Student: What surface does this nanobody cover?

Tutor: A mostly helical patch on a bacterial DUF1810 domain-containing protein, where hydrophobic side chains lie among charged ones.

Student: Here is the target sequence: MSDPFDLQRFVDAQRDTYDTALAELSAGAKRSHWMWFVFPQIAGLGRSATAQHFAISGPDEARAYFAHPVLGPRLVESTRALVELGGSDPVAVLGSIDAQKLRSSMTLFAHTAPDEPLFRAVLDRYFGGNEDDATTGRL

And the starting nanobody: EVQLVESGGGLVQAGGSLRLFCAASGFTSDGYIDAWLRQAPGKRREWVALILASGATLYADSVKDRFTISRDNAKNTVSLQMNSLKPEDTAIYFCARYPKGRGWLWGQGTQVTVSS

Backbone model:
């Protein structure tokens, strides 16, 4: 069984939380703690043990994450939920800290999975098309 | 059964125009995201244009200001107007639809060839 990046850590974290995360996103207000493993970001941005545990090591891991038969579709589904909310204020949905994590995550996947247009759609609607320079500097 | 069928492809000289059509059938009246993608020989499939359920549109930088995506819900069609075509626009063009609660569904594609 080949899992060179240990993507199973995301599958395990999402097992009992993903449906709640999707429901909160669809309702337009995050209420519980799932940001690190639903919208993962590149290593080097977060300092907590949890942030480091769920950090994406680089572009190859991000591509593997998106190609994963469970994680890829969930990432797209949760991203779609944000795009379809109709608003443009990420802080209203996620709070200031998690809004920055969203920008970082969408920047990462917009670069590593350019065939999926919804990551760019979030950047455009919620962040004025502005990418996270800290993420692009680490690609 | 759900289907997406592209049409309107063909051979066109550089600088010319084409309009692609995507006929959608078997879908419910739920909000859709619709997209056009393309795949040139030997290249990865790339996103071209997107229209959200709200009607808002997004375009890849390579086609911005030359291509226009539109949707006619009464006719169940999505179209792509392509102006000022370049040889690098030569590709198989696919329409795709993302119904809420489902993944992307793809058409079979239509060939566009832009001659110099």
């Amino acid at each position: 069984m080949s899992d060179p990046f240990d993507l199973q850590r995301f599958v395990d974290a999402q097992r009992d939380t993903y449906d709640t995360a999707l429901a909160e996103l669809s309702a337009g207000a995050k209420r519980s703690h799932w940001m690190w493993f639903v919208f993962p970001q590149i290593a080097g941005l977060g300092r907590s043990a949890t942030a480091q545990h769920f950090a994406i090591s680089g572009p190859d891991e991000a591509r593997a994450y998106f190609a994963h038969p469970v994680l890829g579709p969930r990432l797209v589904e949760s991203t779609r939920a944000l795009v379809e909310l109709g608003g443009s204020d990420p802080v209203a949905v996620l709070g200031s800290i998690d809004a920055q994590k969203l920008r970082s995550s969408m920047t990462l996947f917009a670069h590593t999975a350019p065939d999926e247009p919804l990551f760019r759609a979030v950047l455009d609607r919620y962040f004025g098309g502005n990418e996270d320079d800290a993420t692009t500097g680490r690609l | 059964e759900v289907q997406l069928v592209e049409s309107g492809g063909g051979l066109v000289q550089a600088g010319g125009s084409l309009r692609l059509f995507c006929a959608a059938s078997g879908f419910t009246s739920d909000g859709y995201i619709d997209a056009w993608l393309r795949q040139a020989p030997g290249k990865r499939r790339e996103w071209v244009a997107l229209i959200l359920a709200s009607g808002a549109t997004l375009y890849a930088d390579s086609v911005k200001d030359r291509f226009t995506i539109s949707r006619d819900n009464a006719k169940n069609t999505v179209s792509l107007q392509m102006n000022s075509l370049k040889p690098e626009d030569t590709a198989i063009y696919f329409c795709a639809r993302y119904p809420k609660g489902r993944g992307w569904l793809w058409g079979q594609g239509t060939q566009v060839t832009v001659s110099s």

How should I read the results?

Tutor: Structures and outcomes alike are a computed view of the interface, not laboratory measurements. Numbering is sequential along each chain, without an antibody scheme.

Student: The first mutant has K100->D and W104->H in CDR3. K100 grazes target R80, while W104 lies against target E116, P117 and L118 and hydrogen-bonds to E116. What happens?

Tutor: Predicted binding is far weaker, with no reliable placement on the target. Histidine may cover too little of that patch, though the charge reversal could also contribute.

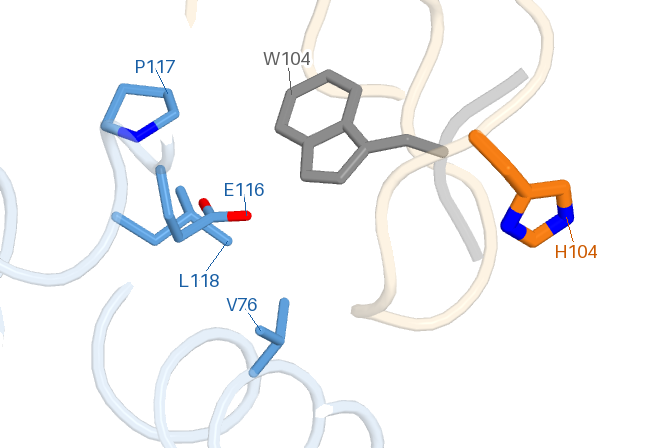
W104->H overlaid on the starting pose near target V76, E116, P117 and L118, with the old side chain gray, the new one orange and target residues blue. Throughout, dashed lines are the polar contacts of just the one model drawn; the text goes by what most predictions agree on, which may be fewer bonds.

Student: What about G31->N, A53->G, A56->P and Y98->F? The backbones of G31 and Y98 hydrogen-bond to target R80, and Y98 rests on target V76, R80 and L118. A53 and A56 skim target E84 and R125, respectively.

Tutor: This is a poorer predicted binder, so the start remains the current lead. N31 and F98 keep the old contacts and G53 loses only a faint one, which leaves the decline largely unexplained.

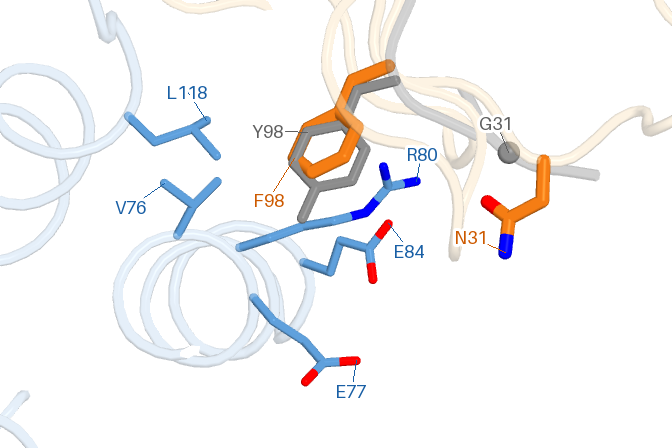
Y98->F and G31->N beside target V76, E77, R80, E84 and L118.

Student: Next come G31->P and Y32->I in CDR1, with L50->I and L58->R in CDR2. G31 bonds to target R80 and Y32 brushes it; L50 meets target P117, and L58 target A121.

Tutor: Predicted binding is much weaker, and the pose is uncertain. Proline might distort CDR1, or arginine might suit the small, nonpolar A121 badly, but the effects cannot be separated.

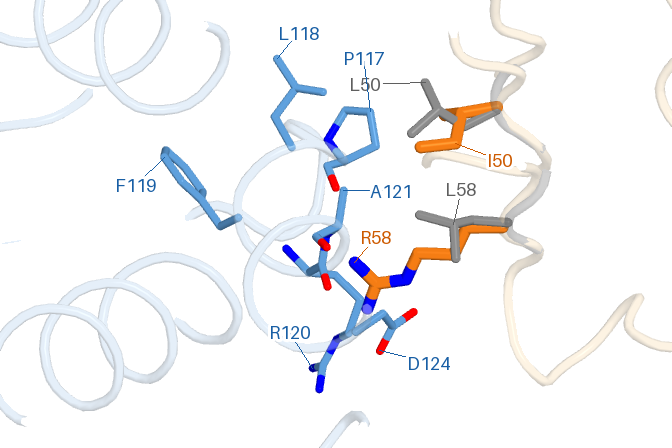
L58->R and L50->I overlaid on the lead's pose, near target P117, L118, A121 and D124.

Student: And A53->S alone? This CDR2 alanine only just reaches target E84.

Tutor: It gives a better predicted binder, which becomes the current lead. S53 hydrogen-bonds to E84 through both backbone and side chain, and binder K100 settles against target R80. The added hydroxyl probably helps by giving the carboxylate a partner.

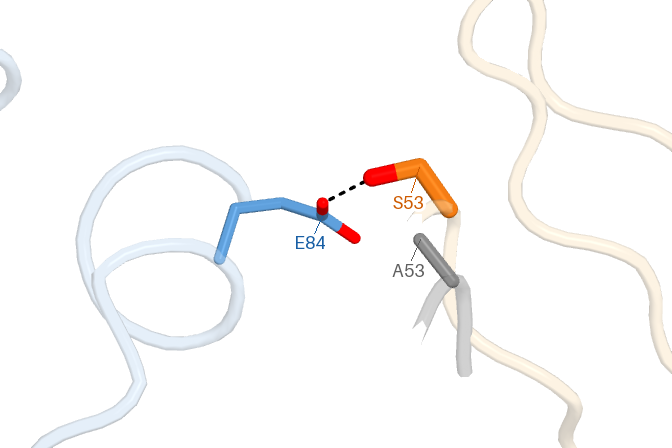
A53->S beside target E84.

Student: What do L52->V and Y98->R do? L52 in CDR2 sits against target V83, and Y98 in CDR3 against target V76, R80 and L118.

Tutor: They weaken predicted binding. R98 gains a salt bridge to target E116 but stops packing against R80 and L118, while V52 hardly reaches V83. Lost packing may outweigh the new charge pair.

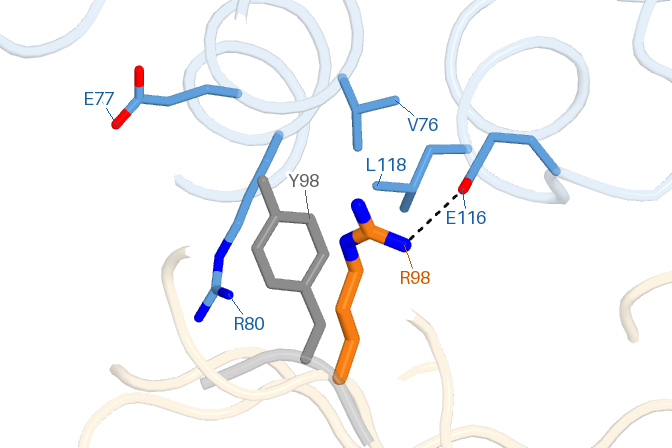
Y98->R among target V76, E77, R80, E116 and L118.

Student: How about G31->D with P99->G? G31 has its backbone bond to target R80, which P99 in CDR3 lightly touches.

Tutor: The mutant is a far poorer predicted binder, without a dependable pose. Replacing rigid proline with flexible glycine may loosen CDR3, although neither mutation is tested alone.

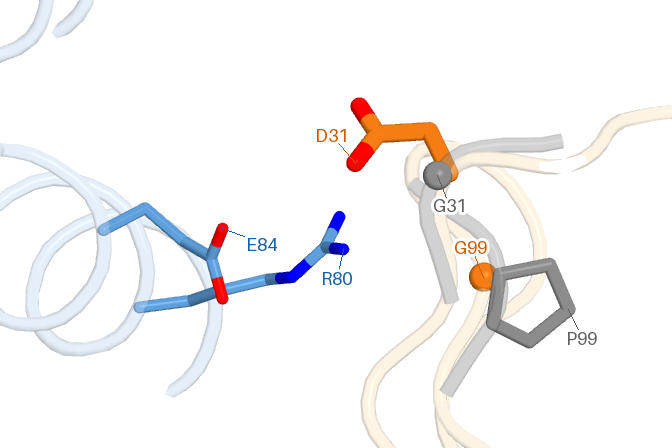
G31->D and P99->G overlaid on the lead's pose, near target R80 and E84.

Student: Suppose G31->D comes with I33->L, A56->L and T57->I. G31 bonds to target R80, I33 in CDR1 presses on target R80 and E84, and the two CDR2 residues have no lasting contact.

Tutor: Predicted binding is far stronger, and all four carry forward in the current lead. L33 keeps both partners, L56 reaches target G86, and D31 only grazes R80. Binder framework residues shift too: L37 meets target P117, while W47 leaves it for target A121 and a hydrogen bond to D124. Broader hydrophobic coverage may explain the gain, but no single mutation can take the credit.

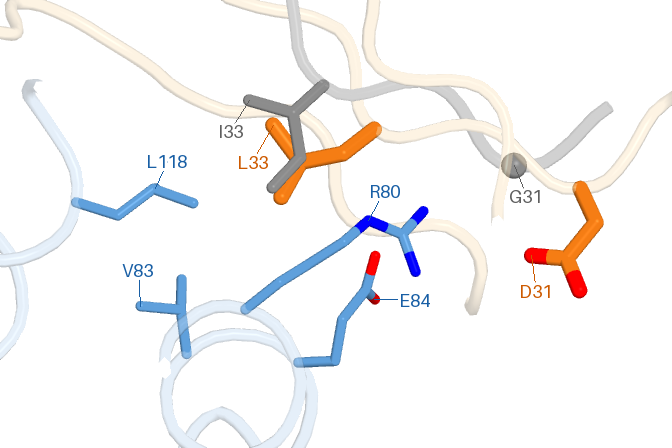
I33->L and G31->D beside target R80, V83, E84 and L118.

Student: What of L33->E, L50->Y, L58->F and Y98->V? On the target, L33 contacts R80 and E84, L50 skims V83, L58 now lies against R125, and Y98 covers V76, R80 and L118.

Tutor: That makes a much poorer predicted binder, with no trustworthy pose. Adding charge at 33, crowding CDR2 and shrinking 98 could each spoil the fit.

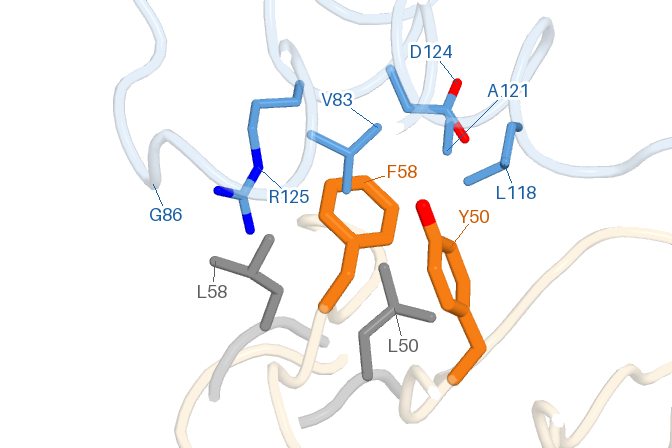
L58->F and L50->Y near target V83, G86, L118, A121, D124 and R125.

Student: And D30->S with L52->F? D30 in CDR1 has no stable target contact, and L52 now leans on target E84.

Tutor: Predicted binding is stronger, making this the current lead. F52 spans target V83 and E84, and binder L56 also reaches E84. The gain comes even though binder S53 loses its hydrogen bonds and binder D31 approaches the like-charged E84. The ring's larger surface is a plausible reason, though D30->S may contribute.

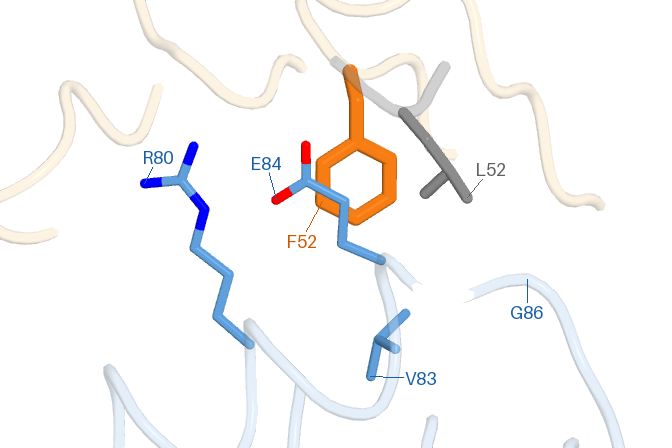
L52->F beside target R80, V83, E84 and G86.

Student: Then F52->L with L58->I, where F52 covers target V83 and E84 and L58 touches target R125?

Tutor: Predicted binding is far weaker. I58 still meets R125 and binder S53 regains a hydrogen bond, but neither L52 nor L56 of the binder packs against E84. That packing may matter, and isoleucine's different branching may add a cost.

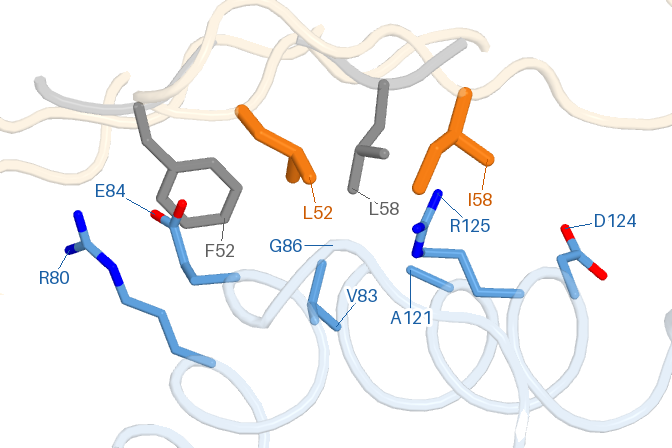
F52->L and L58->I with target V83, E84, A121, D124 and R125.

Student: What does L33->T do by itself? In the current lead, L33 nestles against target R80 and L118.

Tutor: It yields a far poorer predicted binder that finds no convincing pose. Threonine is probably too short and polar to cover L118 and the hydrocarbon stem of R80.

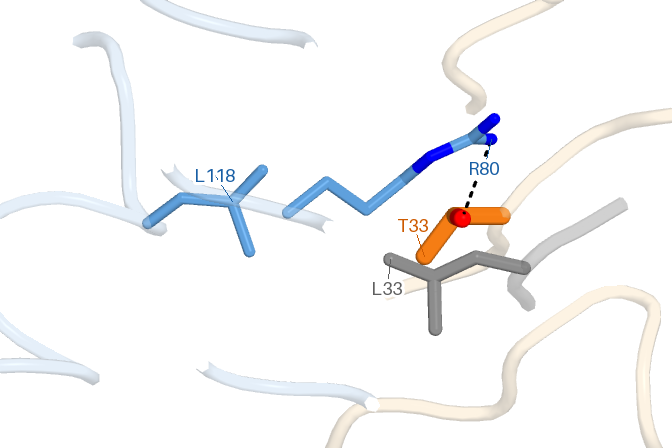
L33->T beside target R80 and L118.

Student: And L50->V? That CDR2 leucine makes only glancing contact with target V83.

Tutor: Predicted binding is much weaker, and the placement becomes unreliable. So faint a contact does not explain this; perhaps L50 supports neighboring binder side chains.

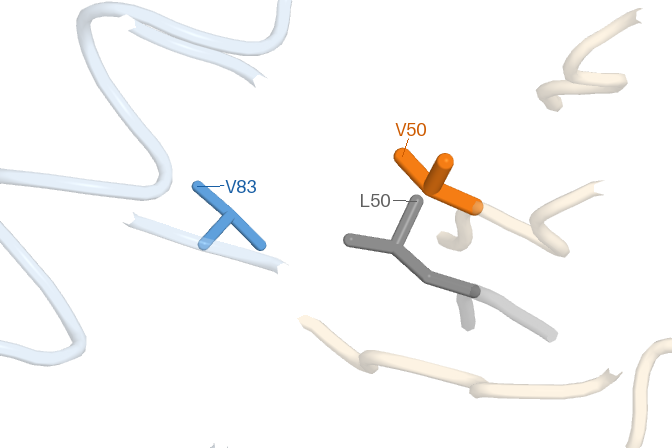
L50->V beside target V83.

Student: How does Y32->P fare? Y32 in CDR1 just brushes target R80.

Tutor: It is a poorer predicted binder. P32 still brushes R80 and binder D31 gains a backbone bond there, but binder Y98 loses target L118. Proline may reshape CDR1 enough to disturb nearby packing.

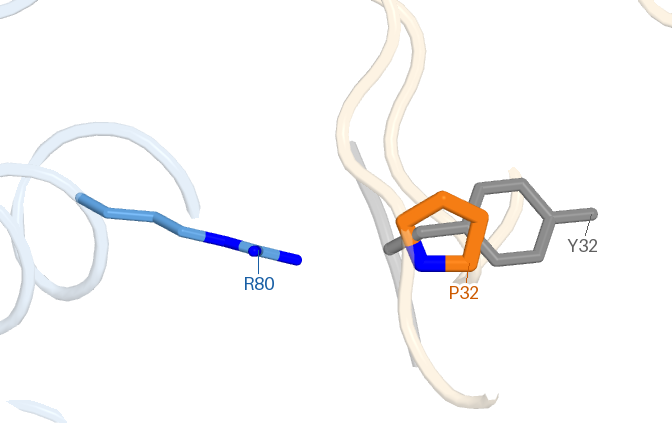
Y32->P beside target R80.

Student: Consider L33->W and L56->H. L33 contacts target R80 and L118, and L56 contacts target E84 and G86.

Tutor: Together they leave predicted binding far weaker, with no settled pose. Tryptophan may overfill the space at 33, though histidine could also disrupt the packing at 56.

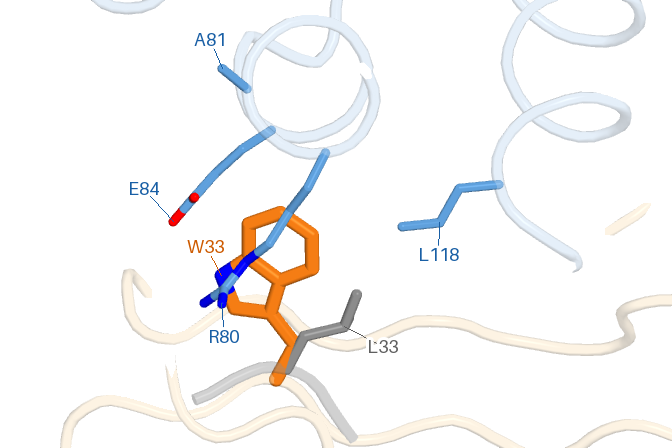
L33->W overlaid on the lead's pose, near target R80, A81, E84 and L118.

Student: What about D31->W, L33->I, L56->D and Y98->R? D31 now forms a salt bridge with target R80. L33 and Y98 share target R80 and L118, Y98 also meets V76, and L56 lies on target E84 and G86.

Tutor: This is a much poorer predicted binder, whose position is unresolved. Losing the salt bridge and placing like charges near target E84 and R80 are all plausible causes.

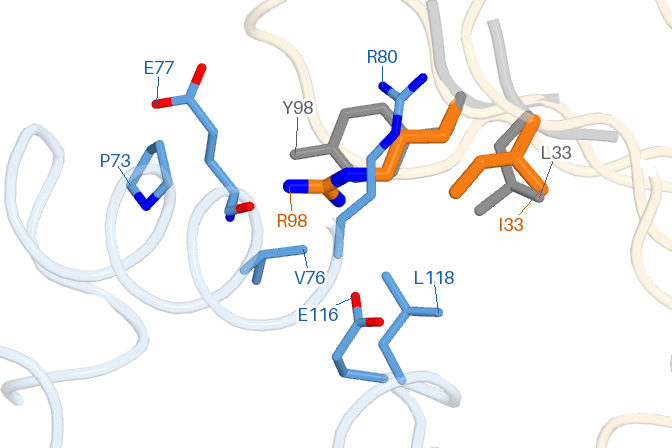
Y98->R and L33->I overlaid on the lead's pose, near target V76, E77, R80, E116 and L118.

Student: What if Y32->F removes the hydroxyl from the tyrosine that skims target R80?

Tutor: Predicted binding is about the same, and the current lead stays. F32 skims R80 too, and binder W47 adds packing against target D124. The hydroxyl seems dispensable.

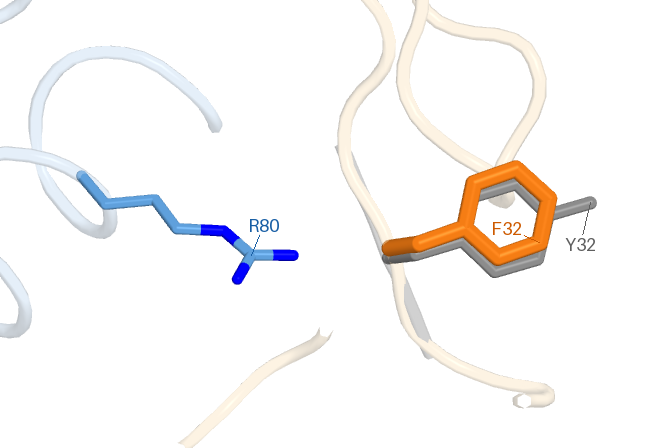
Y32->F beside target R80.

Student: And Y32->D, at that same light contact with target R80?

Tutor: Predicted binding is essentially unchanged, so the mutation is not kept. D32 hardly touches R80, while binder D31 gains a backbone bond to it. The ring appears unnecessary too, suggesting that proline's cost comes from its backbone constraints.

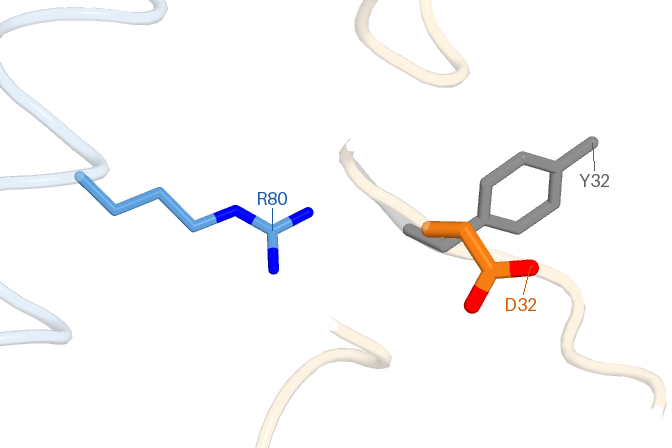
Y32->D beside target R80.

Student: Which design is best overall?

Tutor: The one carrying D30->S, G31->D, I33->L, L52->F, A53->S, A56->L and T57->I. It is a far better predicted binder than the start, with a confidently modelled interface.

Its sequence is: EVQLVESGGGLVQAGGSLRLFCAASGFTSSDYLDAWLRQAPGKRREWVALIFSSGLILYADSVKDRFTISRDNAKNTVSLQMNSLKPEDTAIYFCARYPKGRGWLWGQGTQVTVSS

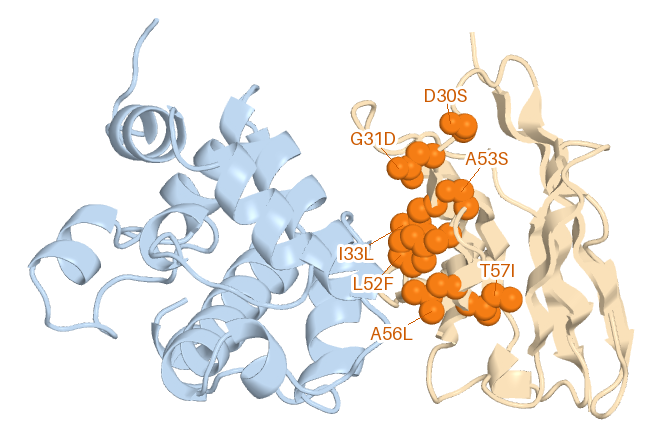
The final complex, with the target pale blue, the binder pale orange and side chains that differ from the start as orange spheres.

Student: So what does this target want from a binder?

Tutor: The predictions favor well-fitted hydrophobic side chains, even against charged target residues. Binder L33 and aromatic Y98 cover target R80 and L118, with D31 supplying a salt bridge to R80. In CDR2, aromatic F52 and aliphatic L56 cover target V83, E84 and G86, while L58 meets target R125. Binder W104 bonds to target E116 and joins framework L37 and W106 around target P117, and binder W47 engages target A121 and D124.

They also favor keeping leucine at binder positions 33 and 50, where threonine and valine, respectively, are each very costly. Position 32 accepts phenylalanine or aspartate, but proline is best avoided. With less certainty, because those mutations come in groups, the predictions disfavor charge or great bulk at 33, smaller residues at 52, polar ones at 56, and replacing L58, Y98, P99 or W104.